A site that mixes exposed hydrophobic side chains with charged ones poses a double problem: a binder has to cover the greasy surface without burying a charge that has no partner. Our example is an HPP family protein from an Amycolatopsis species, and the sequence shown may be just one domain of it. Its site includes a helical stretch bearing W126, L129, L130 and L133, another bearing A101, M104 and I105, and loops carrying R108, R110 and R137.

Target sequence: MRISEVMSTPVVSASPTMTAEAAAVLMTDNRVTTLPVVDSGGSLLGVLSEADLIGARYLSEPRGCGDPDTGTMLDGHPTAGSLMRRPGPTARPSGKLTELAAIMIDQRLRSVPVLDDGHVVGMVTWQDLLVGLSKPRPAVPIS

Starting binder: SLEDQLEAEEKALLRLFRFLVEQAAQEFPGIPKKEREEVINQVIIILANKSRSLDERIQMSAQVLMKMYNKYKNQ

The predicted pose of the binder on its target:
Amino acid sequence: MRISEVMSTPVVSASPTMTAEAAAVLMTDNRVTTLPVVDSGGSLLGVLSEADLIGARYLSEPRGCGDPDTGTMLDGHPTAGSLMRRPGPTARPSGKLTELAAIMIDQRLRSVPVLDDGHVVGMVTWQDLLVGLSKPRPAVPIS
Amino acid sequence: SLEDQLEAEEKALLRLFRFLVEQAAQEFPGIPKKEREEVINQVIIILANKSRSLDERIQMSAQVLMKMYNKYKNQ
């Protein structure tokens, strides 16, 4: 079983300049909890999760306690690029599912971006694995 | 035990399904431990049935887990 057979496509991705709120809407609208963050050419810059967005809310300055003049947060509109994590392990569409699963198990990864020639072509979450594995597959190509 | 009779690739798949059950349990902590164990036992039985293709066994195992996941996702 190949990663291309289970990965989410088309990939739902964020730009680094996308606001945290727009990214949250994108996640909700597409029923995903993780977005690859990509540049204008589709190259992977990082990974943004719901947990990262929740962390941004807790890092907001306290109301009435925060001094707007002392915080760069007034200039720093929270963006996907500012909240994303660096890319971890990635996968290829031609990779074996069992190899991807081993990586996800060993490194406790909830999601893995799929790259082809440096460009993000898909995403595999643990839910994508489950859904993909549950679908009927041709056991043998008819030809 | 039946688990000990699995071949290396079937054991790797069992580790995958254990991981997926663990992820589901983290998302839905209300899933009873006994129900999670029952899913894994069914997966072991399915994977041990070599009269079915490996792809069929994978699909059937995933469907057992999906049934549990959907039960709690829809609560």

The binder is a 75-residue minibinder that meets the target with its first and third helices. Every structure and outcome here reflects a computer model's reading of the interface, and none comes from an experiment. Each variant is built on, and compared with, the best design so far, which we call the template. Mutations are always in the binder.

The L65→K variant is predicted to bind far less strongly. In the template, L65 sits on the third helix and rests against target L130. With lysine there, the model cannot settle on a reliable binding pose, so we have no new contacts to inspect. A reasonable inference is that a charged amine is costly in a place where two leucines had been shielding each other from water. The starting design remains the template.

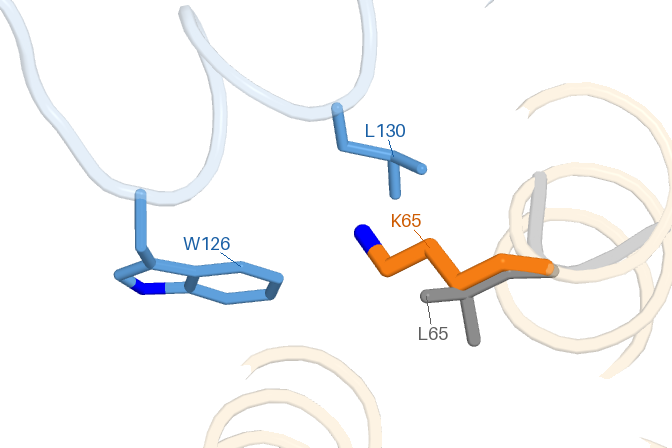
L65→K laid onto the template's pose near target W126 and L130, with the old side chain in gray, the new one in orange and target residues in blue. Here and below, any dashes link polar atoms that lie close in one sampled model; a bond that most other predictions lack is treated as absent in the text.

Following Q23→D and S53→I, the complex with the target is predicted to be much less stable. Q23, on the first helix, hydrogen-bonds to target R110 and lies against target W126, while S53 is a loop residue with no lasting target contact. Again no trustworthy pose emerges. Aspartate might look like a natural partner for arginine, but it is shorter than glutamine and would bring a charge close to the tryptophan ring. That is a plausible cause, although the loop mutation could also disturb the binder's fold. Neither is kept.

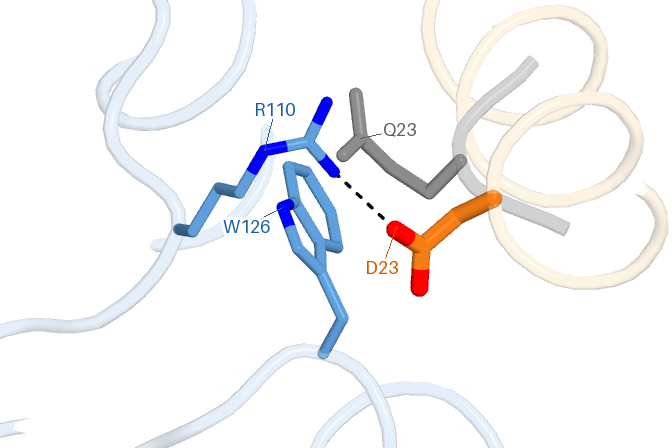
Q23→D, shown with target R110 and W126.

As for A24→I with K67→A, the binder is expected to end up binding better. Position 24, on the first helix, touches target W126 both before and after, and isoleucine offers that broad ring more nonpolar surface than alanine can. Position 67, on the third helix, has no regular contact with the target as either residue. Fuller coverage of the tryptophan is an attractive explanation, but alanine also favors helices, and this pair does not let us assign the credit. Both mutations enter the template.

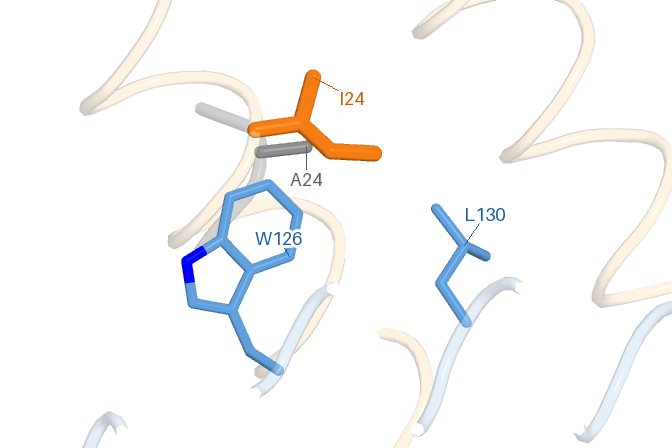
A24→I, shown with target W126 and L130.

The M66→L change seems to do nothing to predicted binding. M66, on the third helix, spans target L130 and V131, whereas the shorter, branched leucine reaches only L130. Elsewhere, binder L20 loses touch with target L129. Apparently these contacts can be given up at little cost while a nonpolar side chain still covers L130. The template keeps methionine.

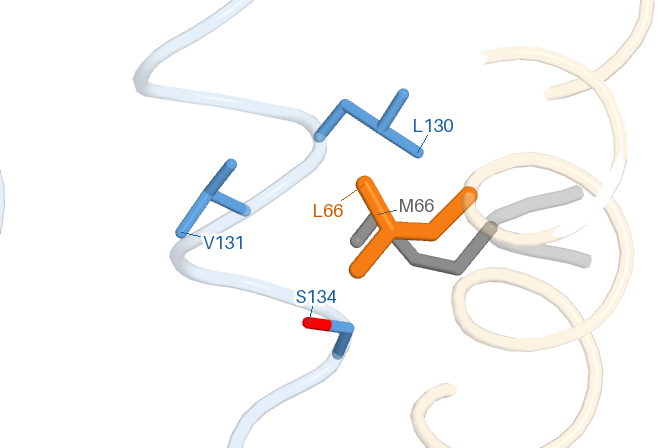
M66→L, shown with target L130, V131 and S134.

Following L65→F, the modelled binder–target complex shows impaired binding. Phenylalanine meets target L130 just as leucine does, but binder L20 loses the contact it makes with L130 in the current template. The larger, rigid ring may be upsetting the way the two binder helices share that residue. Taken with the lysine variant, this suggests that position 65 depends on shape as well as hydrophobicity. Leucine stays.

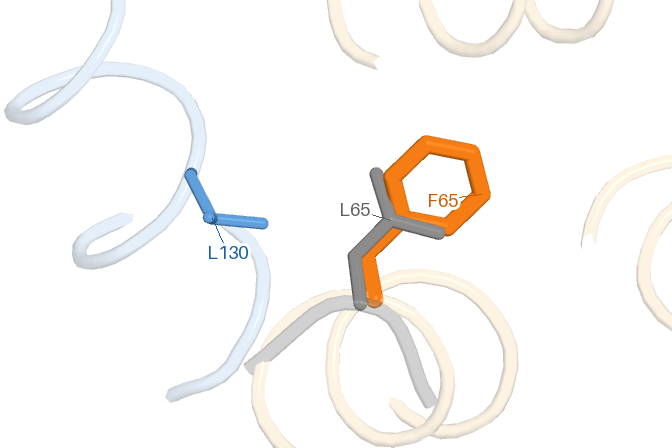
L65→F, shown with target L130.

The variant with E27→I and M66→W is expected to bind less strongly. Position 27, on the first helix, leans on target W126 as either glutamate or isoleucine. Tryptophan at 66 keeps target L130 and V131 and extends to S134. Around them the interface shifts: binder R15 gains a salt bridge to target D106 and binder I24 reaches target L130, while binder L20 loses L130 and binder Y69 loses target W126. New contacts need not make a better interface. The bulky indole may be displacing its neighbors, but we cannot separate its effect from that of removing the glutamate, and both mutations are dropped.

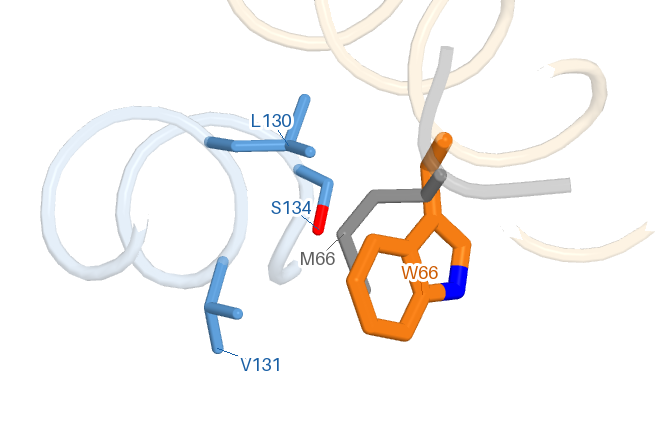
M66→W, shown with target L130, V131 and S134.

Following A12→S and Q26→R, the complex is computed to be about equally stable. Position 12, on the first helix, makes no sustained target contact in either form. Farther along that helix, Q26 hydrogen-bonds to target R110 in the template, and arginine replaces this bond with a nearby like charge. We might expect a penalty, yet none is evident, perhaps because long side chains exposed to water can keep their charges screened. The template is unchanged.

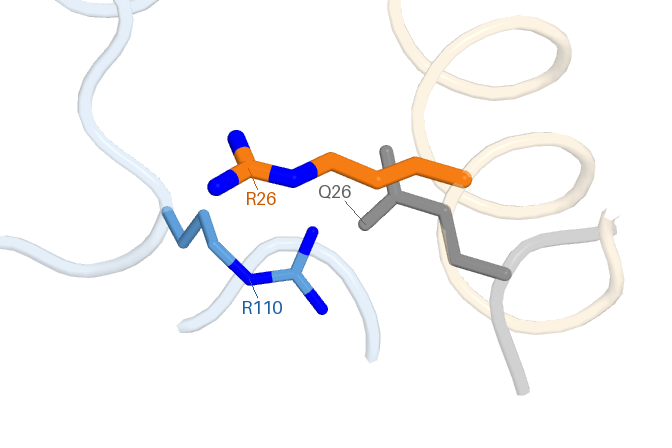
Q26→R, shown with target R110.

As for I58→V, the binder is predicted to bind about as well as before. This third-helix position lies against target L133, and valine preserves the contact despite being one carbon smaller. The extra reach of isoleucine appears to contribute little, but with no gain from the swap, isoleucine remains in the template.

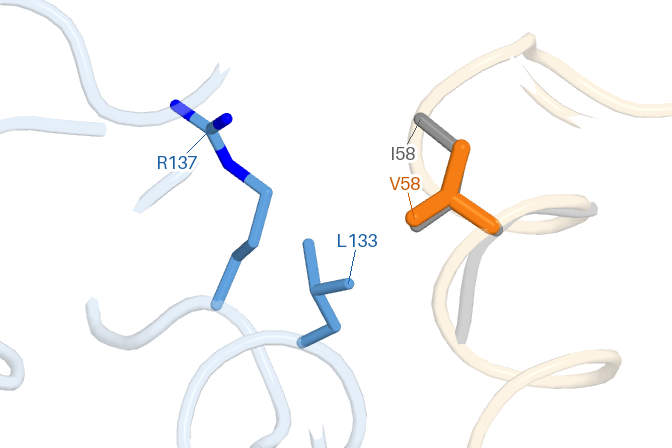
I58→V, shown with target L133 and R137.

The A62→G change seems to make no difference to modelled binding. A62, on the third helix, nestles against target L133 and S134, while glycine only grazes these and L130. Binder Q63 also loses its hydrogen bond to the backbone of target S134, and the salt bridge from binder R15 to target D106 appears. Glycine usually weakens a helix, so this tolerance is notable. Gains and losses may cancel, or the methyl group may simply matter little. Alanine is retained.

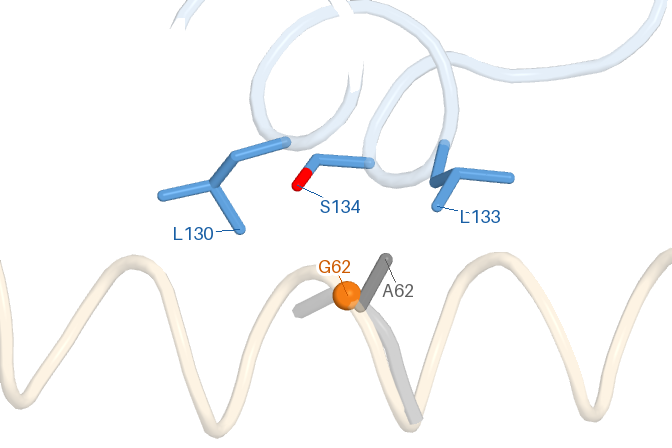
A62→G, shown with target L130, L133 and S134.

Following Q26→R and I45→R, the binder–target complex shows essentially unchanged binding in the prediction. Once more, position 26 trades its hydrogen bond to target R110 for a neighboring positive charge. Position 45, on the second helix, has no consistent target contact before or after, and binder R15 again pairs with target D106. With two different companion mutations giving the same result, the hydrogen bond from Q26 looks dispensable. Neither mutation is carried forward.

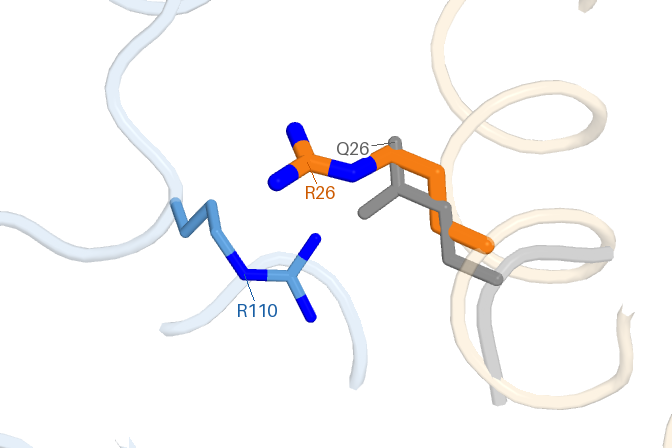
Q26→R in the variant that also carries I45→R, shown with target R110.

The I58→F variant is predicted to bind less strongly. Phenylalanine still contacts target L133, but over on the first helix, binder L20 gives up target L130 and binder I24 picks it up. Since the smaller valine is tolerated, we can infer that the ring's bulk alters how the binder seats itself. The loss of L20 from L130 echoes the other aromatic substitutions on the third helix, though it could be a symptom as easily as a cause. The template stands.

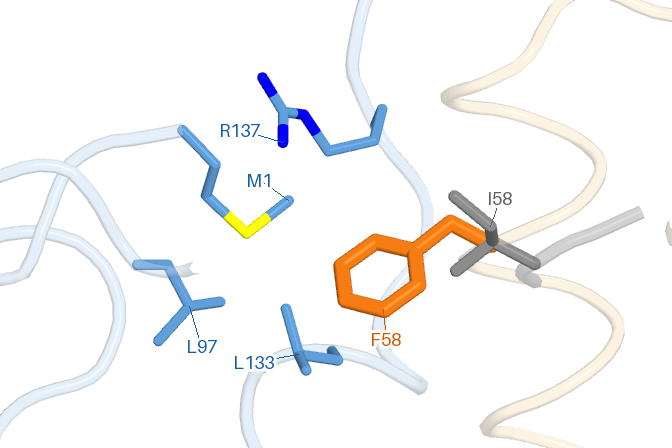
I58→F, shown with target M1, L97, L133 and R137.

Following F19→E, the complex is expected to be less stable. F19, on the first helix, rests on target I105, and glutamate still touches that residue. However, a carboxylate is a poor substitute for an aromatic ring against a hydrocarbon surface. The adjacent binder L20 also comes away from target L129 and L130, suggesting that the mutation loosens this whole part of the helix. Phenylalanine is kept.

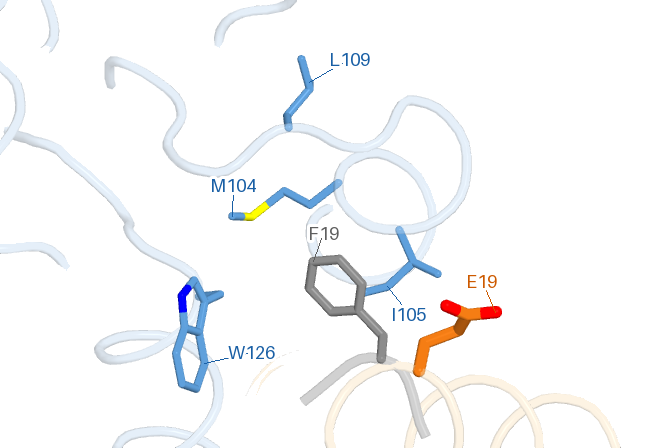
F19→E, shown with target M104, I105, L109 and W126.

As for Q59→T, the binder ends up with much the same predicted binding. Q59, on the third helix, lies along target K135 and P136 in the loop that follows the target's helix. The shorter threonine keeps only P136. Contact with K135 thus seems to be worth little, as is often true of flexible residues at an interface's edge. Glutamine stays in the template.

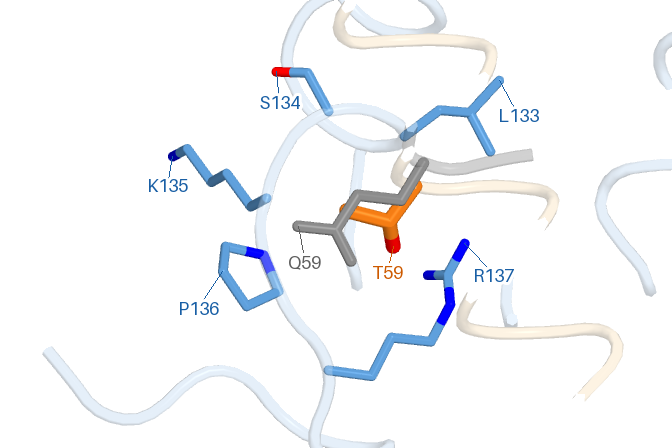
Q59→T, shown with target L133, S134, K135, P136 and R137.

The I58→Q change seems to help, according to the model. Glutamine lies against target L133 just as isoleucine does, and it gains no identified hydrogen bond, so the contacts do not explain the improvement. One possibility is that this position is partly exposed: a flexible, unbranched chain could touch the leucine while turning its amide toward water. That would fit both the indifference to valine and the penalty for phenylalanine. Q58 joins I24 and A67 in the template.

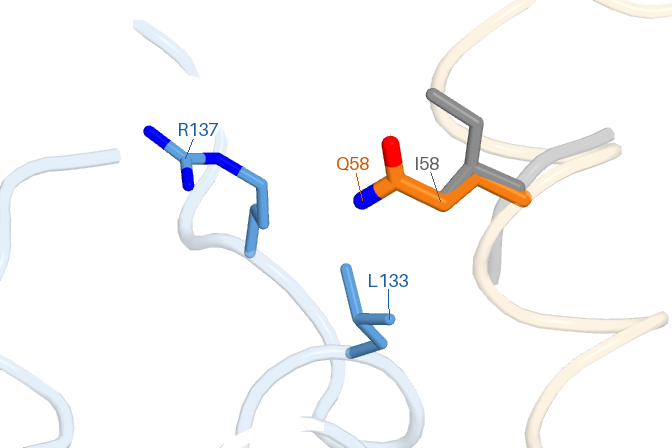
I58→Q, shown with target L133 and R137.

Following L20→A and Y69→W, the computed complex shows impaired binding. L20, on the first helix, fits among target W126, L129 and L130, and alanine holds on to none of them. On the third helix, Y69 contacts target W126, and tryptophan keeps that contact while adding target Q127 and L130. Binder F19 also slips off target M104. Removing the leucine probably leaves a gap in the middle of the hydrophobic patch, but the paired mutations leave open whether W69 alone would help or hurt. Both are discarded.

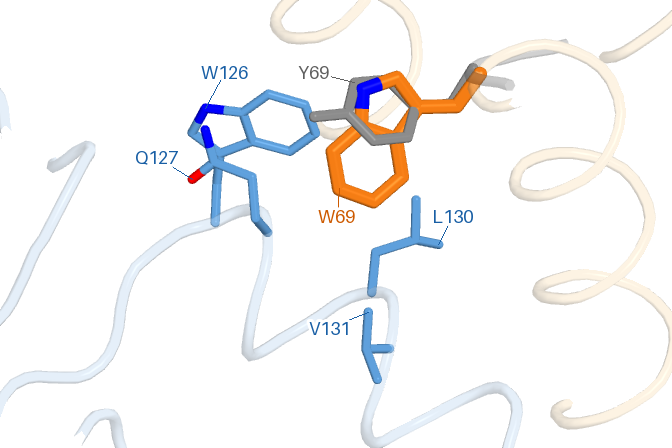
Y69→W, shown with target W126, Q127, L130 and V131.

The M66→L variant, now made on the template containing Q58, is expected to bind about as strongly as that template. As before, leucine keeps target L130 and lets go of V131. Seeing this in two backgrounds strengthens the inference that reaching V131 is optional. Methionine is again retained.

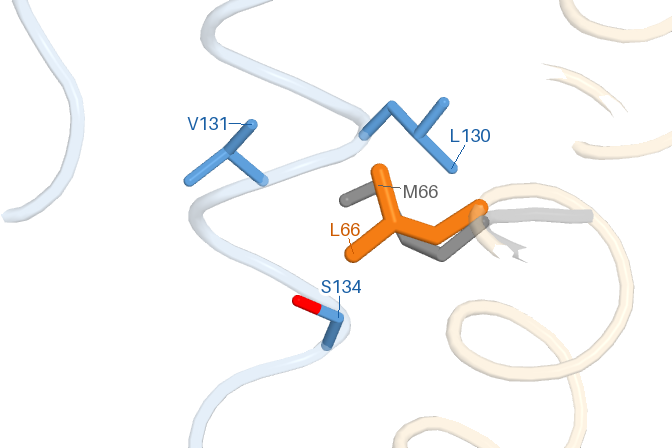
M66→L on the Q58 template, shown with target L130, V131 and S134.

Following Y69→R, the complex is predicted to be far less stable. Tyrosine at this third-helix position sits against target W126, and with arginine the model finds no dependable pose. Arginine can stack on tryptophan in other settings, but here the loss of the aromatic ring, or the arrival of a charge beside the hydrophobic patch, seems to cost too much. Without a pose we cannot say which. Tyrosine stays.

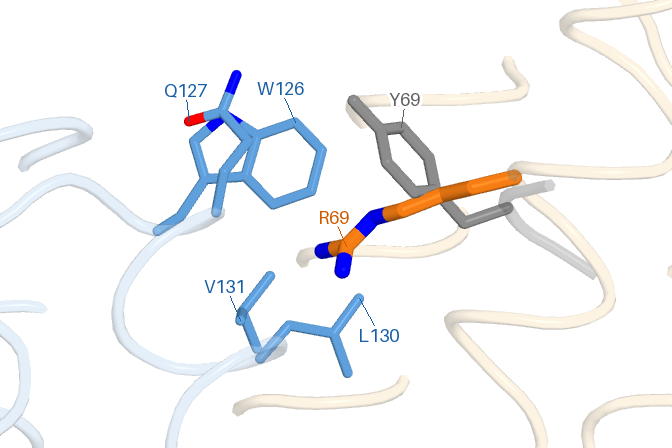
Y69→R laid onto the template's pose, shown with target W126, Q127, L130 and V131.

The best design overall therefore carries A24→I, I58→Q and K67→A. It is predicted to bind better than the starting design, and its interface is modelled with confidence.

Final binder: SLEDQLEAEEKALLRLFRFLVEQIAQEFPGIPKKEREEVINQVIIILANKSRSLDERQQMSAQVLMAMYNKYKNQ

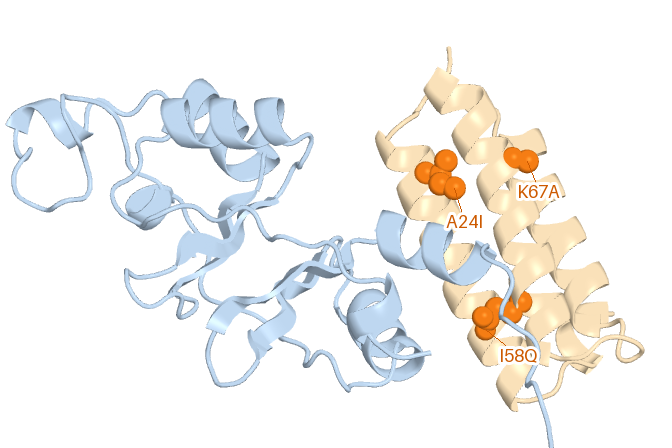
The final complex, with the target in pale blue, the binder in pale orange and the side chains that differ from the start as orange spheres.

What the predictions favor on this target is close-fitting, uncharged coverage of W126, L129, L130 and L133. On the binder's first helix, that means leucine at 20 and isoleucine at 24, with glutamine at 23 linking target W126 and R110, though each of these was tested only alongside another mutation. Phenylalanine at 19 covers target M104 and I105. Binder L16 and F17 extend the hydrophobic face and E22 pairs with target R108, but their importance is untested. On the third helix, the preferred choices are leucine at 65 and methionine or leucine at 66 against target L130, tyrosine at 69 against target W126, and glutamine at 58 beside target L133.

Binder positions 26, 59 and 62 appear forgiving of the substitutions tried. The predictions argue against lysine at 65, arginine at 69 and glutamate at 19, all of which put charge where a nonpolar surface or ring had been, and against phenylalanine at 58 or 65. Aspartate at 23, alanine at 20 and tryptophan at 66 are suspect on the weaker evidence of paired mutations. Throughout, the modelled interface appears to reward side chains that fit together over the hydrophobic patch, and extra bulk or extra contacts are no guarantee of that fit.